The target is the RNA-binding protein KhpA from Liquorilactobacillus.

Target sequence: MTEADVRQLIIAIIKPLVAKPQMISLEVSQGSHFLIFNLSVAPQDLGRVIGRNGRIANALRTLIHNTRLNGKQRVRLIIKNT

Starting antibody Fv, with heavy (H:) and light (L:) chains each numbered sequentially: VH: EVQLLESGPELVRLGASVKVSCKASGYTFTSYNMYWVKQSHGKSLEWIGYIFPLDGDTSYNQKFKGKATLTVDKSSSTAFMHLNSLTSEDSAVYYCARESLLLPNGKVRFYWGQGTSVTVSS VL: DIVMTQAAPSVPVTPGESVSISCRSSKSLVDSDGVIYLYWFLQRPGQSPQLLIYRASNRASGVPDRFSGSGSGTAFTLRISKVEAEDVGVYYCMQSNQLPLTFGGGTKLDVK

Co-folded model of the target and the binder:
Amino acid sequence: MTEADVRQLIIAIIKPLVAKPQMISLEVSQGSHFLIFNLSVAPQDLGRVIGRNGRIANALRTLIHNTRLNGKQRVRLIIKNT
Amino acid sequence: EVQLLESGPELVRLGASVKVSCKASGYTFTSYNMYWVKQSHGKSLEWIGYIFPLDGDTSYNQKFKGKATLTVDKSSSTAFMHLNSLTSEDSAVYYCARESLLLPNGKVRFYWGQGTSVTVSS
Amino acid sequence: DIVMTQAAPSVPVTPGESVSISCRSSKSLVDSDGVIYLYWFLQRPGQSPQLLIYRASNRASGVPDRFSGSGSGTAFTLRISKVEAEDVGVYYCMQSNQLPLTFGGGTKLDVK
């Protein structure tokens, strides 16, 4: 998968869950060991994205974290708390 | 530094169309929604809609459905607003704008283009 | 649509005095998480708007301490202490609680 593919996957999953789609953003930053996908949503929507007992966030992280960009680069999803 | 550079002033005829551009720089264009805002002379600001450049998804204020069409060109990091069937009530300054929810210092910023003046003449 | 109302179209002020600008919403802007989706912008003559306050009471980066926001529910206030000549312009409130985003009609600060 490419970085663009991962961006589109995250947004496709998140967008139906949020009440304030105007406040979605997704920045990518380079960490020491990971390319980091930083998802921001409205404060109201944080619980919707995390889900009951963290189920939605954990499922999304499992899907994303098992991906290798161009077969090699590891990735991580951070859901920003603000 | 984040910069939104809009196209220059437009003088257009009644019933014609116009396309305003907003070139983004200093950030990842596909990471944030782009808002469009109308300001008629002597009047308040009106939100037109947003477009999310990654997937082209849009949401419009009902007042502007059928009037405004928002598009992007990802390769040039440019957002566009198309206005059709122009009337004198479409004469205004049009802004593109972007909200940032998470800066390194935890604060919020709102970035605005310089505005594009559209004047509809008969 | 949430209607945002700024009842005063202008407010006269003398430099060094304090002023308050009011904004009301037709619906509560306090969401289920207690967050208030209200913004204040200043538009100086000939310029684009600039953000002053977000989430009703938080100053944006670079905004002087003399600007403060308060309020909850449907009634909000922007206070400017020790007004300076550079504070001249039109002040707008905006809500982002629901789409469409809506602005107040603006309040011109008339600095004498």

Every structure and binding outcome here is a computational prediction, not a measurement.

Problem: If H:S31R/H:D57Y/L:L99P is made, is the predicted binder stronger or weaker?

Solution: Much weaker, with no reliable pose. In the parent sequence, H:Ser31 hydrogen-bonds to the target's Arg7 and Leu26 (target residues carry no prefix), H:Asp57 forms a salt bridge with Lys15, and L:Leu99 rests against Gln22. Arginine brings positive charge toward Arg7, tyrosine cannot form a salt bridge, and proline constrains CDR-L3. Any of these could contribute.

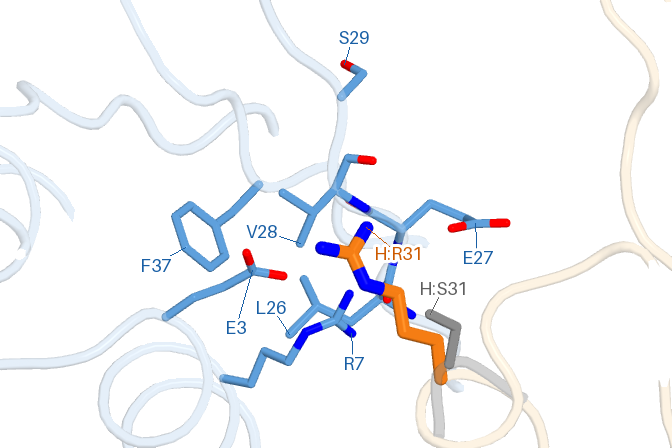
H:S31R is laid onto the parent pose near Arg7, Leu26 and Glu27, with the old side chain gray, the new one orange and target residues blue. Each close-up shows one of several predicted models, with close polar atoms joined by dashes; a bond that most other predictions lack is treated as absent in the text.

Problem: Following L:D31Y/L:Y37N/L:L99Q, how does predicted binding compare with the parent sequence?

Solution: It is far worse, and the complex cannot be modelled with confidence. In CDR-L1, L:Asp31 pairs with Lys20 and hydrogen-bonds to Gln44, while L:Tyr37 lies against Lys20, Met23 and Pro43 and bonds to the Gln44 backbone. Losing both the charge and the broad ring plausibly undermines this patch. The effect of glutamine beside Gln22 cannot be separated out.

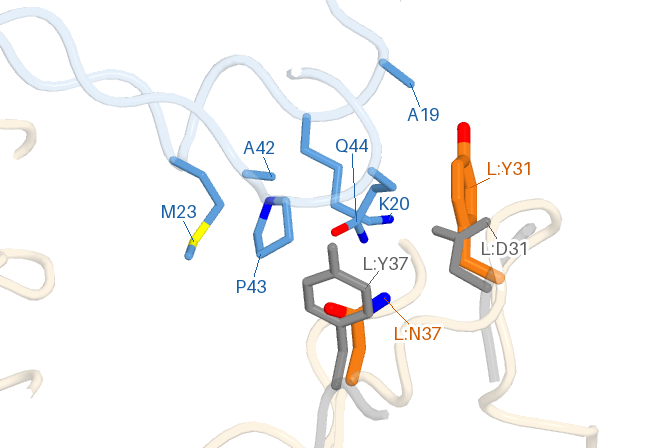
L:Y37N and L:D31Y are shown with Lys20, Met23, Pro43 and Gln44.

Problem: What is the predicted effect of H:E99V/L:D31P/L:S96Y on binding?

Solution: Strongly negative, and no dependable pose emerges. H:Glu99 only grazes Met23 in the parent, so it has little contact to lose. Proline, however, removes the L:Asp31 charge facing Lys20, and tyrosine puts a large ring where the small L:Ser96 hydrogen-bonds to Gln22. Lost pairing and crowding are both possible causes.

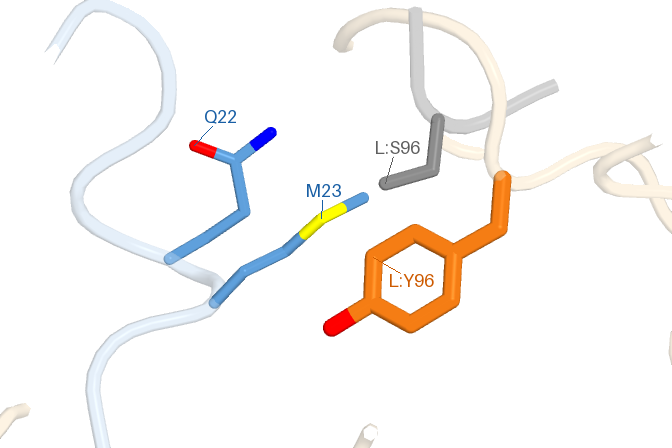
L:S96Y is shown beside Gln22 and Met23.

Problem: With L:Y37V/L:S96K, would you expect a stronger or weaker binder?

Solution: Much weaker in the prediction, which leaves the pose uncertain. Valine lacks the reach and hydroxyl that let L:Tyr37 span Lys20, Met23, Pro43 and Gln44. Lysine replaces the compact L:Ser96 next to Gln22 with a long, charged chain that may not fit.

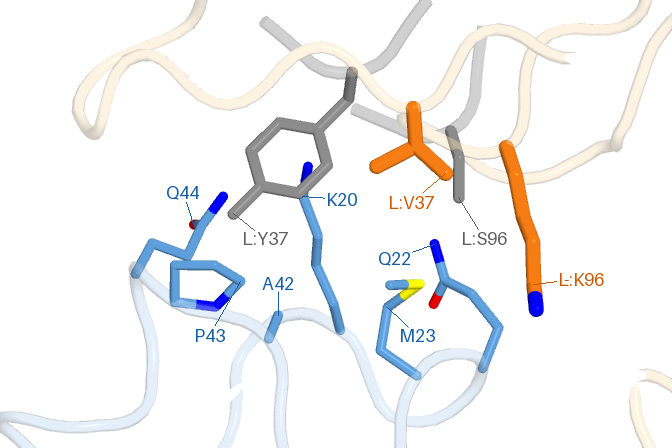
L:Y37V and L:S96K are shown with Lys20, Gln22, Met23 and Pro43.

Problem: After H:Y35L/H:D55S/L:R55Q, how does modelled binding compare with the parent's?

Solution: It is far worse, without a trustworthy pose. Leucine cannot reproduce the hydrogen bond from H:Tyr35 to the Gln22 backbone, and serine removes one of two CDR-H2 carboxylates paired with Lys15. L:Arg55 only brushes Pro43 and Thr82, making the heavy-chain substitutions the likelier culprits.

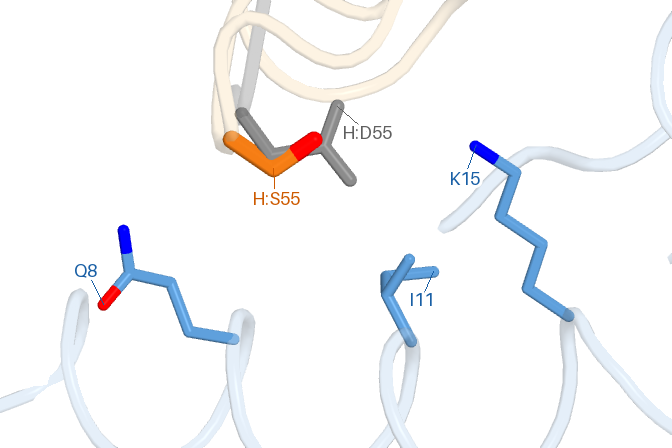
H:D55S is shown near Gln8, Ile11 and Lys15.

Problem: What does H:S31R/H:Y32N do to predicted binding?

Solution: The effect is strongly negative, with no credible pose. These CDR-H1 positions meet a target strand: H:Ser31 bonds to Leu26, and H:Tyr32 covers Ser25 and Glu27 while hydrogen-bonding to the latter. Asparagine gives up that ring, and arginine may again be repelled by the neighboring Arg7.

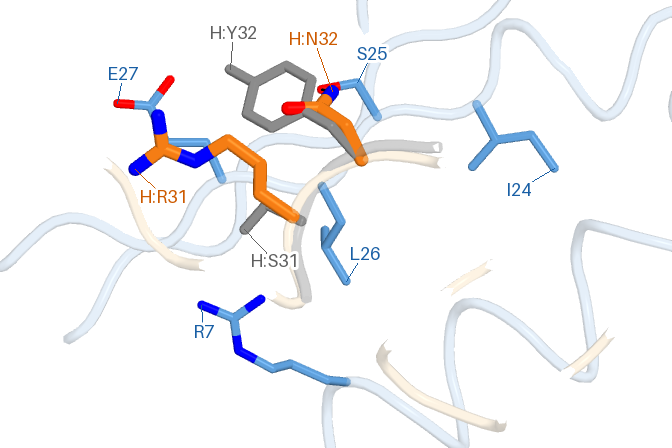
H:S31R and H:Y32N are shown with Arg7, Ser25, Leu26 and Glu27.

Problem: Does H:S31D/H:Y32H/L:V35T give a stronger or weaker predicted binder?

Solution: Stronger, and this variant becomes the parent sequence. H:Asp31 turns the hydrogen bond with Arg7 into a salt bridge and keeps the backbone pairing with Leu26. H:His32 preserves a ring against Ser25 and Glu27, still bonds to Glu27, and adds a bond to the Leu26 backbone. L:Thr35 touches Pro43 as the similarly shaped valine did.

Better charge matching is an appealing explanation, though no substitution is isolated. The gain comes even as L:Ser96 loses its bonds to Gln22 and H:Leu102 leaves Thr82, suggesting those contacts are dispensable.

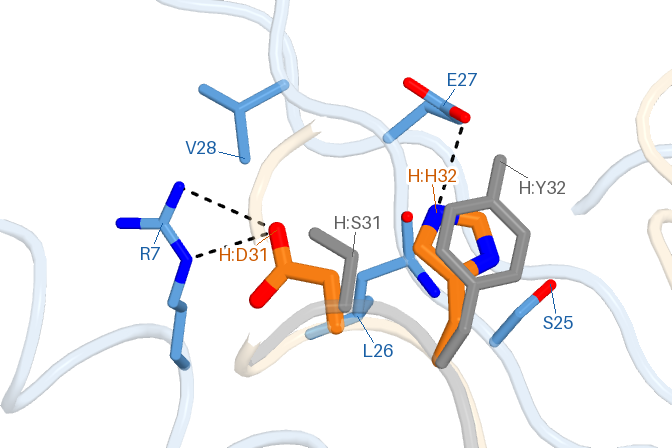
H:S31D and H:Y32H are shown with Arg7, Ser25, Leu26 and Glu27.

Problem: Following H:L54G/H:L101F, how does predicted binding compare with the new parent's?

Solution: It is far worse, and the pose is unresolved. H:Leu54 lies along a target helix, touching Arg7, Gln8 and Ile11, and glycine removes that nonpolar cover. In CDR-H3, phenylalanine adds rigid bulk where H:Leu101 meets Met23. A gap at one site or crowding at the other could be responsible.

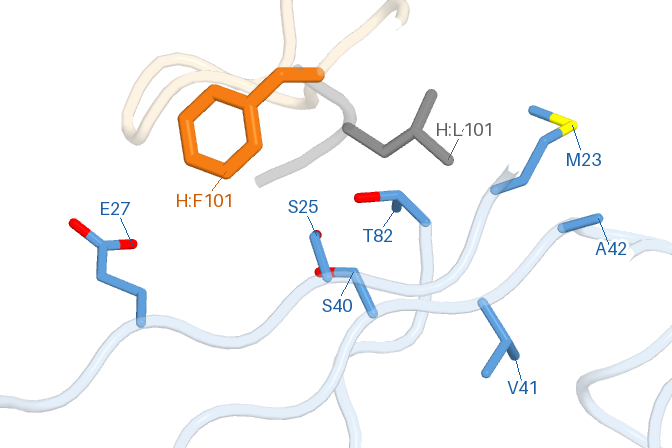
H:L101F is shown near Met23, Ser25, Ser40 and Ala42.

Problem: What is the computed effect of H:Y35A/H:F52L on binding?

Solution: Negative. H:Ala35 makes no lasting contact, whereas tyrosine packed against Gln22 and bonded to its backbone. H:Leu52 only skims Ile11 and Lys15, where phenylalanine sat against Ile11. The pose shifts: CDR-H3 gains contacts with Gln22, Met23 and Ser25, but H:Asp31 loses Leu26 and H:His32 loses Ser25. One or both rings probably help hold the binder in register.

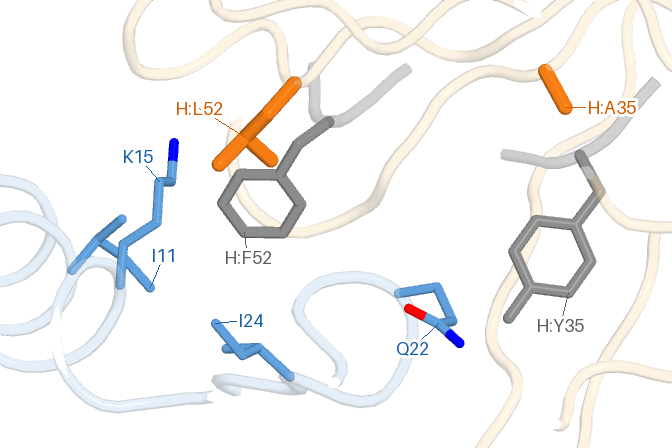
H:F52L and H:Y35A are shown with Ile11, Lys15 and Gln22.

Problem: If H:L102S/L:L99Q is made, is the modelled binder stronger or weaker?

Solution: Stronger, so both substitutions carry forward. H:Leu102 touched Ser40 and Lys80, while serine keeps only Lys80. A small polar residue may suit these polar neighbors better. L:Gln99 trades leucine's packing against Gln22 for a hydrogen bond between amides, though either substitution could supply the gain.

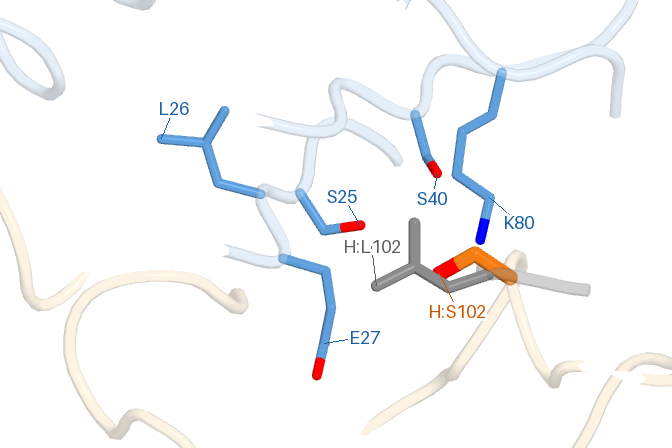
H:L102S is shown near Ser25, Ser40 and Lys80.

Problem: With L:Y37W/L:Q99L, how does expected binding compare with the parent's?

Solution: It is far worse, with no convincing pose. L:Leu99 gives up the new hydrogen bond to Gln22, but earlier parents accommodate leucine there. Suspicion falls more on tryptophan, which is larger than L:Tyr37 and lacks the hydroxyl suited to bonding with the Gln44 backbone.

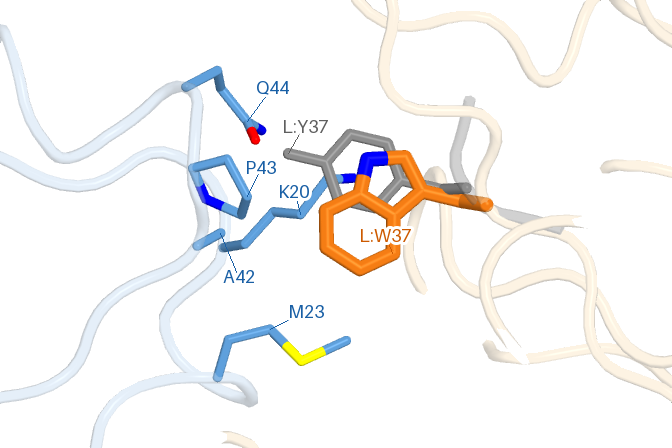
L:Y37W is shown with Lys20, Met23, Pro43 and Gln44.

Problem: What is the predicted effect of H:L101Y/L:D31Y/L:Y37S?

Solution: Strongly negative, and the binder cannot be placed reliably. Serine removes the L:Tyr37 ring from Lys20, Met23 and Pro43, while L:Tyr31 removes the charge paired with Lys20. H:Tyr101 also brings a bulky ring toward Met23. Each resembles a substitution in an earlier unfavorable variant, so the blame cannot be apportioned.

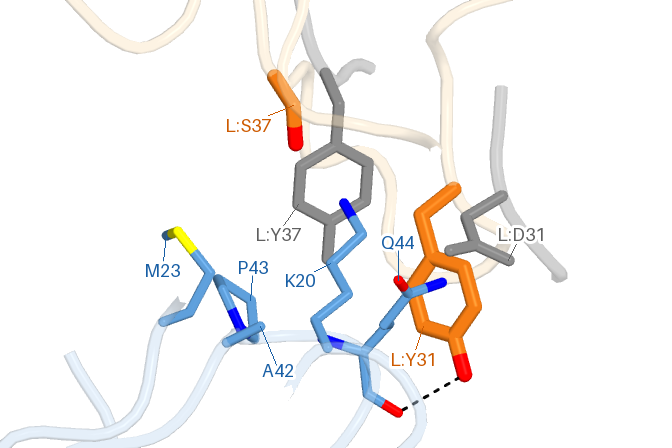
L:Y37S and L:D31Y are shown with Lys20, Met23, Pro43 and Gln44.

Problem: Would H:D31R/H:L54F/L:N97D make a stronger or weaker binder in the model?

Solution: Much weaker, with the pose in doubt. Arginine replaces the H:Asp31 salt bridge to Arg7 with a like charge, the most evident liability. Phenylalanine may also fit the helix at Arg7, Gln8 and Ile11 less well than H:Leu54. L:Asn97 bonds to Lys20 through its backbone, which aspartate could in principle preserve.

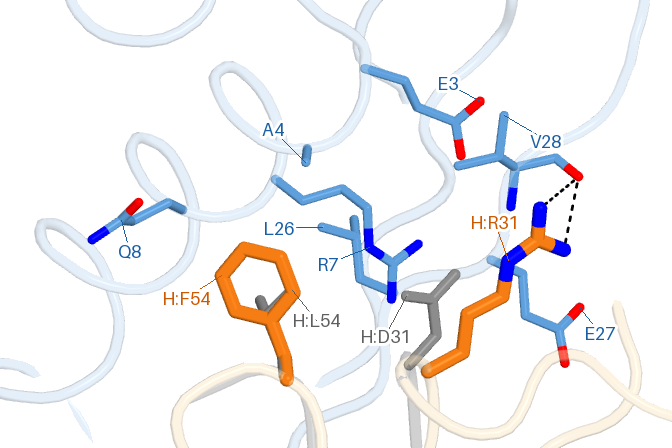
H:D31R and H:L54F are shown with Arg7, Gln8 and Leu26.

Problem: Following H:S102L/L:Y37W, how does predicted binding compare with the parent sequence?

Solution: It is far worse, although a pose is available to inspect. H:Leu102 adds Thr82 to the Lys80 contact. L:Trp37 still covers Lys20, Met23 and Pro43 and reaches Ala42, but makes no bond to the Gln44 backbone. Nearby, L:Asp31 stops packing on Gln44 and L:Thr35 leaves Pro43. The larger ring seems to unsettle its loop, though reverting H:Ser102 may cost something too.

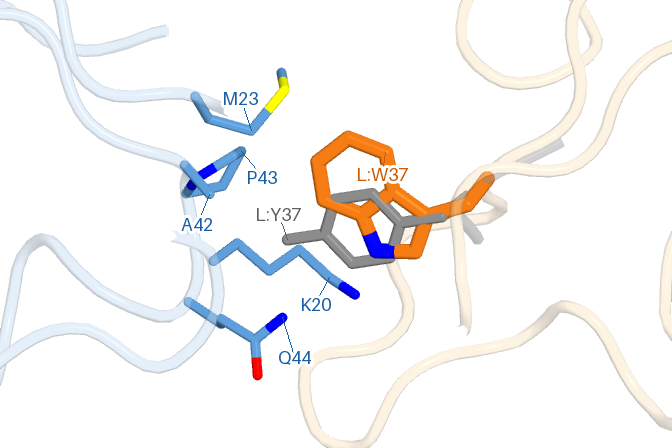
L:Y37W is shown beside Lys20, Met23, Ala42, Pro43 and Gln44.

Problem: What is the predicted effect of H:T30W/H:D57Q?

Solution: Negative. H:Trp30 packs against Arg7, which threonine scarcely reached. H:Gln57 still meets Lys15, but through a neutral hydrogen bond instead of a salt bridge. The lost charge pairing may outweigh the added packing, or the tryptophan may itself be unhelpful.

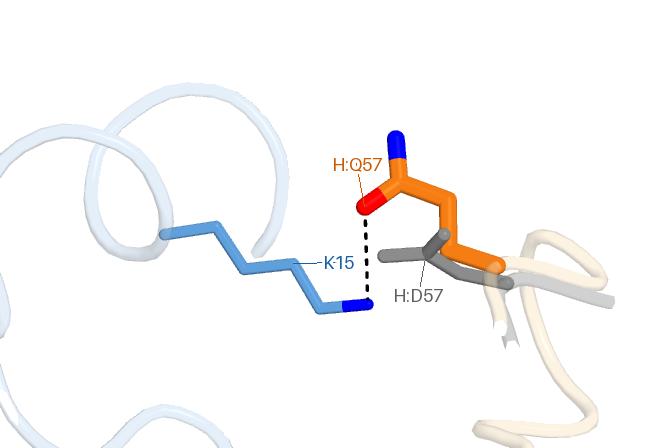
H:D57Q is shown with Lys15.

Problem: If H:N33D/H:D57N is made, is predicted binding stronger or weaker?

Solution: Much weaker, and no pose can be trusted. Both substitutions preserve shape but change chemistry. H:Asn33 hydrogen-bonds to the backbone of Pro21, Gln22 and Ile24, and aspartate lacks the amide hydrogens needed to donate to backbone carbonyls. H:Asn57, meanwhile, removes a negative charge facing Lys15. Either could matter.

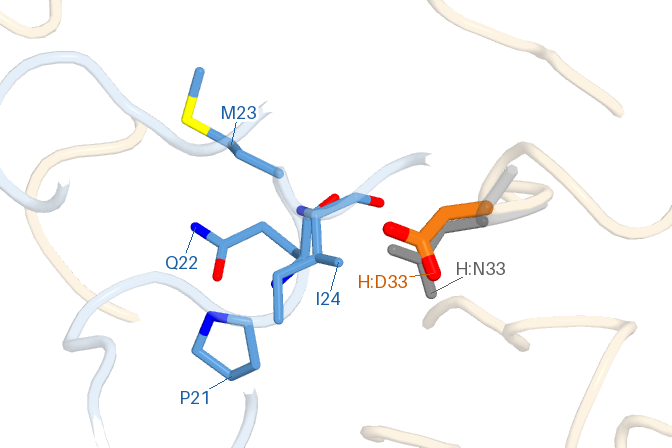
H:N33D is laid onto the parent pose beside Pro21, Gln22, Met23 and Ile24.

Problem: After L:D33P/L:Y37E, how does modelled binding compare with the parent's?

Solution: It is worse. L:Pro33 only grazes Gln44, whose backbone the aspartate hydrogen-bonded. L:Glu37 retains only Met23 among tyrosine's partners and forms no salt bridge with Lys20. Other hydrogen bonds disappear too: L:Asp31 to Gln44, L:Arg55 to Thr82 and L:Asn97 to Lys20. The light chain's contacts appear to depend on one another.

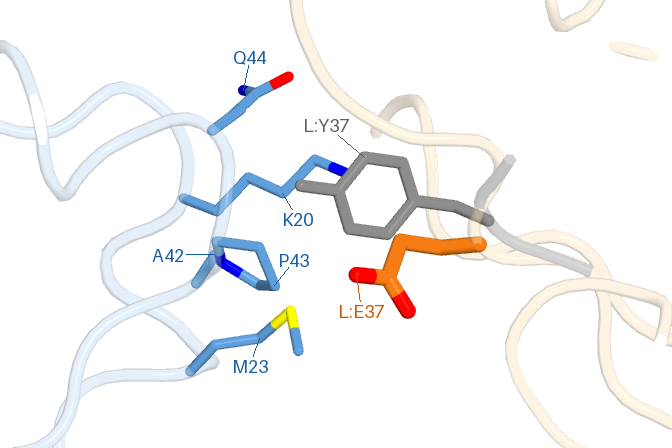
L:Y37E is shown with Lys20, Met23, Pro43 and Gln44.

Problem: What is the computed effect of H:E99L/H:L101G/L:Q99L on binding?

Solution: Positive, and the variant becomes the parent sequence. H:Glu99 scarcely met Met23 and H:Leu101 packed against it, yet neither replacement holds a steady target contact. L:Leu99 returns to packing against Gln22 in place of the hydrogen bond. H:His32 loses its bond to Glu27, and H:Asn33 loses its bond to Pro21 and its packing on Gln22.

The contacts do not explain the gain. Removing a charge or giving CDR-H3 more freedom might help, but that is conjecture.

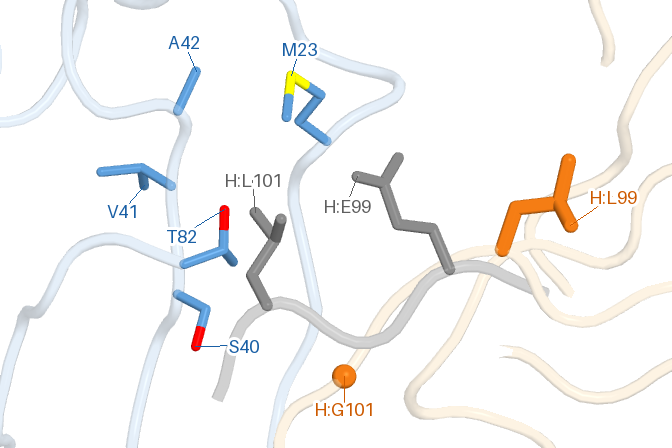
H:L101G and H:E99L are shown near Met23, Ser40 and Ala42.

This variant is the best overall, with a confidently modelled interface and far better predicted binding than the start. It carries H:S31D/H:Y32H/H:E99L/H:L101G/H:L102S/L:V35T, with L:Leu99 back to its original identity.

Final sequence: VH: EVQLLESGPELVRLGASVKVSCKASGYTFTDHNMYWVKQSHGKSLEWIGYIFPLDGDTSYNQKFKGKATLTVDKSSSTAFMHLNSLTSEDSAVYYCARLSGSLPNGKVRFYWGQGTSVTVSS VL: DIVMTQAAPSVPVTPGESVSISCRSSKSLVDSDGTIYLYWFLQRPGQSPQLLIYRASNRASGVPDRFSGSGSGTAFTLRISKVEAEDVGVYYCMQSNQLPLTFGGGTKLDVK

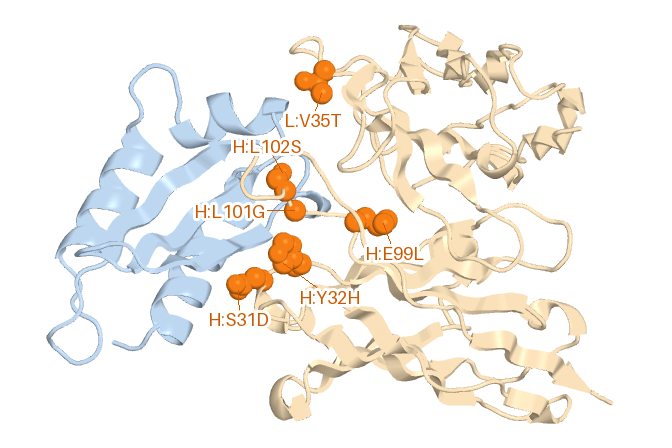
The whole final complex has the target in pale blue, the binder in pale orange and side chains that differ from the start as orange spheres.

For this target, the predictions favor acidic side chains facing the helix's positive charges: H:Asp31 at Arg7, and both H:Asp55 and H:Asp57 at Lys15. Nearby, H:Phe52 and H:Leu54 give Ile11 nonpolar cover. A polar ring, H:His32, suits the strand at Ser25 and Leu26. Gln22 is best surrounded by backbone hydrogen bonds from H:Asn33 and H:Tyr35, with packing from H:Tyr50 and L:Leu99, although glutamine also serves at that last position.

On the light-chain side, the predictions favor L:Tyr37 against Lys20 and Met23, a compact L:Thr35 at Pro43, and L:Asp31 and L:Asp33 at Gln44. In CDR-H3, small residues such as H:Gly101 and H:Ser102 accompany better outcomes despite making less contact.

Since substitutions always come in groups, the cautions are inferences: avoid arginine in place of H:Asp31, neutralizing the Lys15 partners, charging H:Asn33, stripping the H:Tyr35 and H:Phe52 rings, adding bulk at H:Gly101 or L:Ser96, and replacing L:Tyr37 with anything larger or smaller.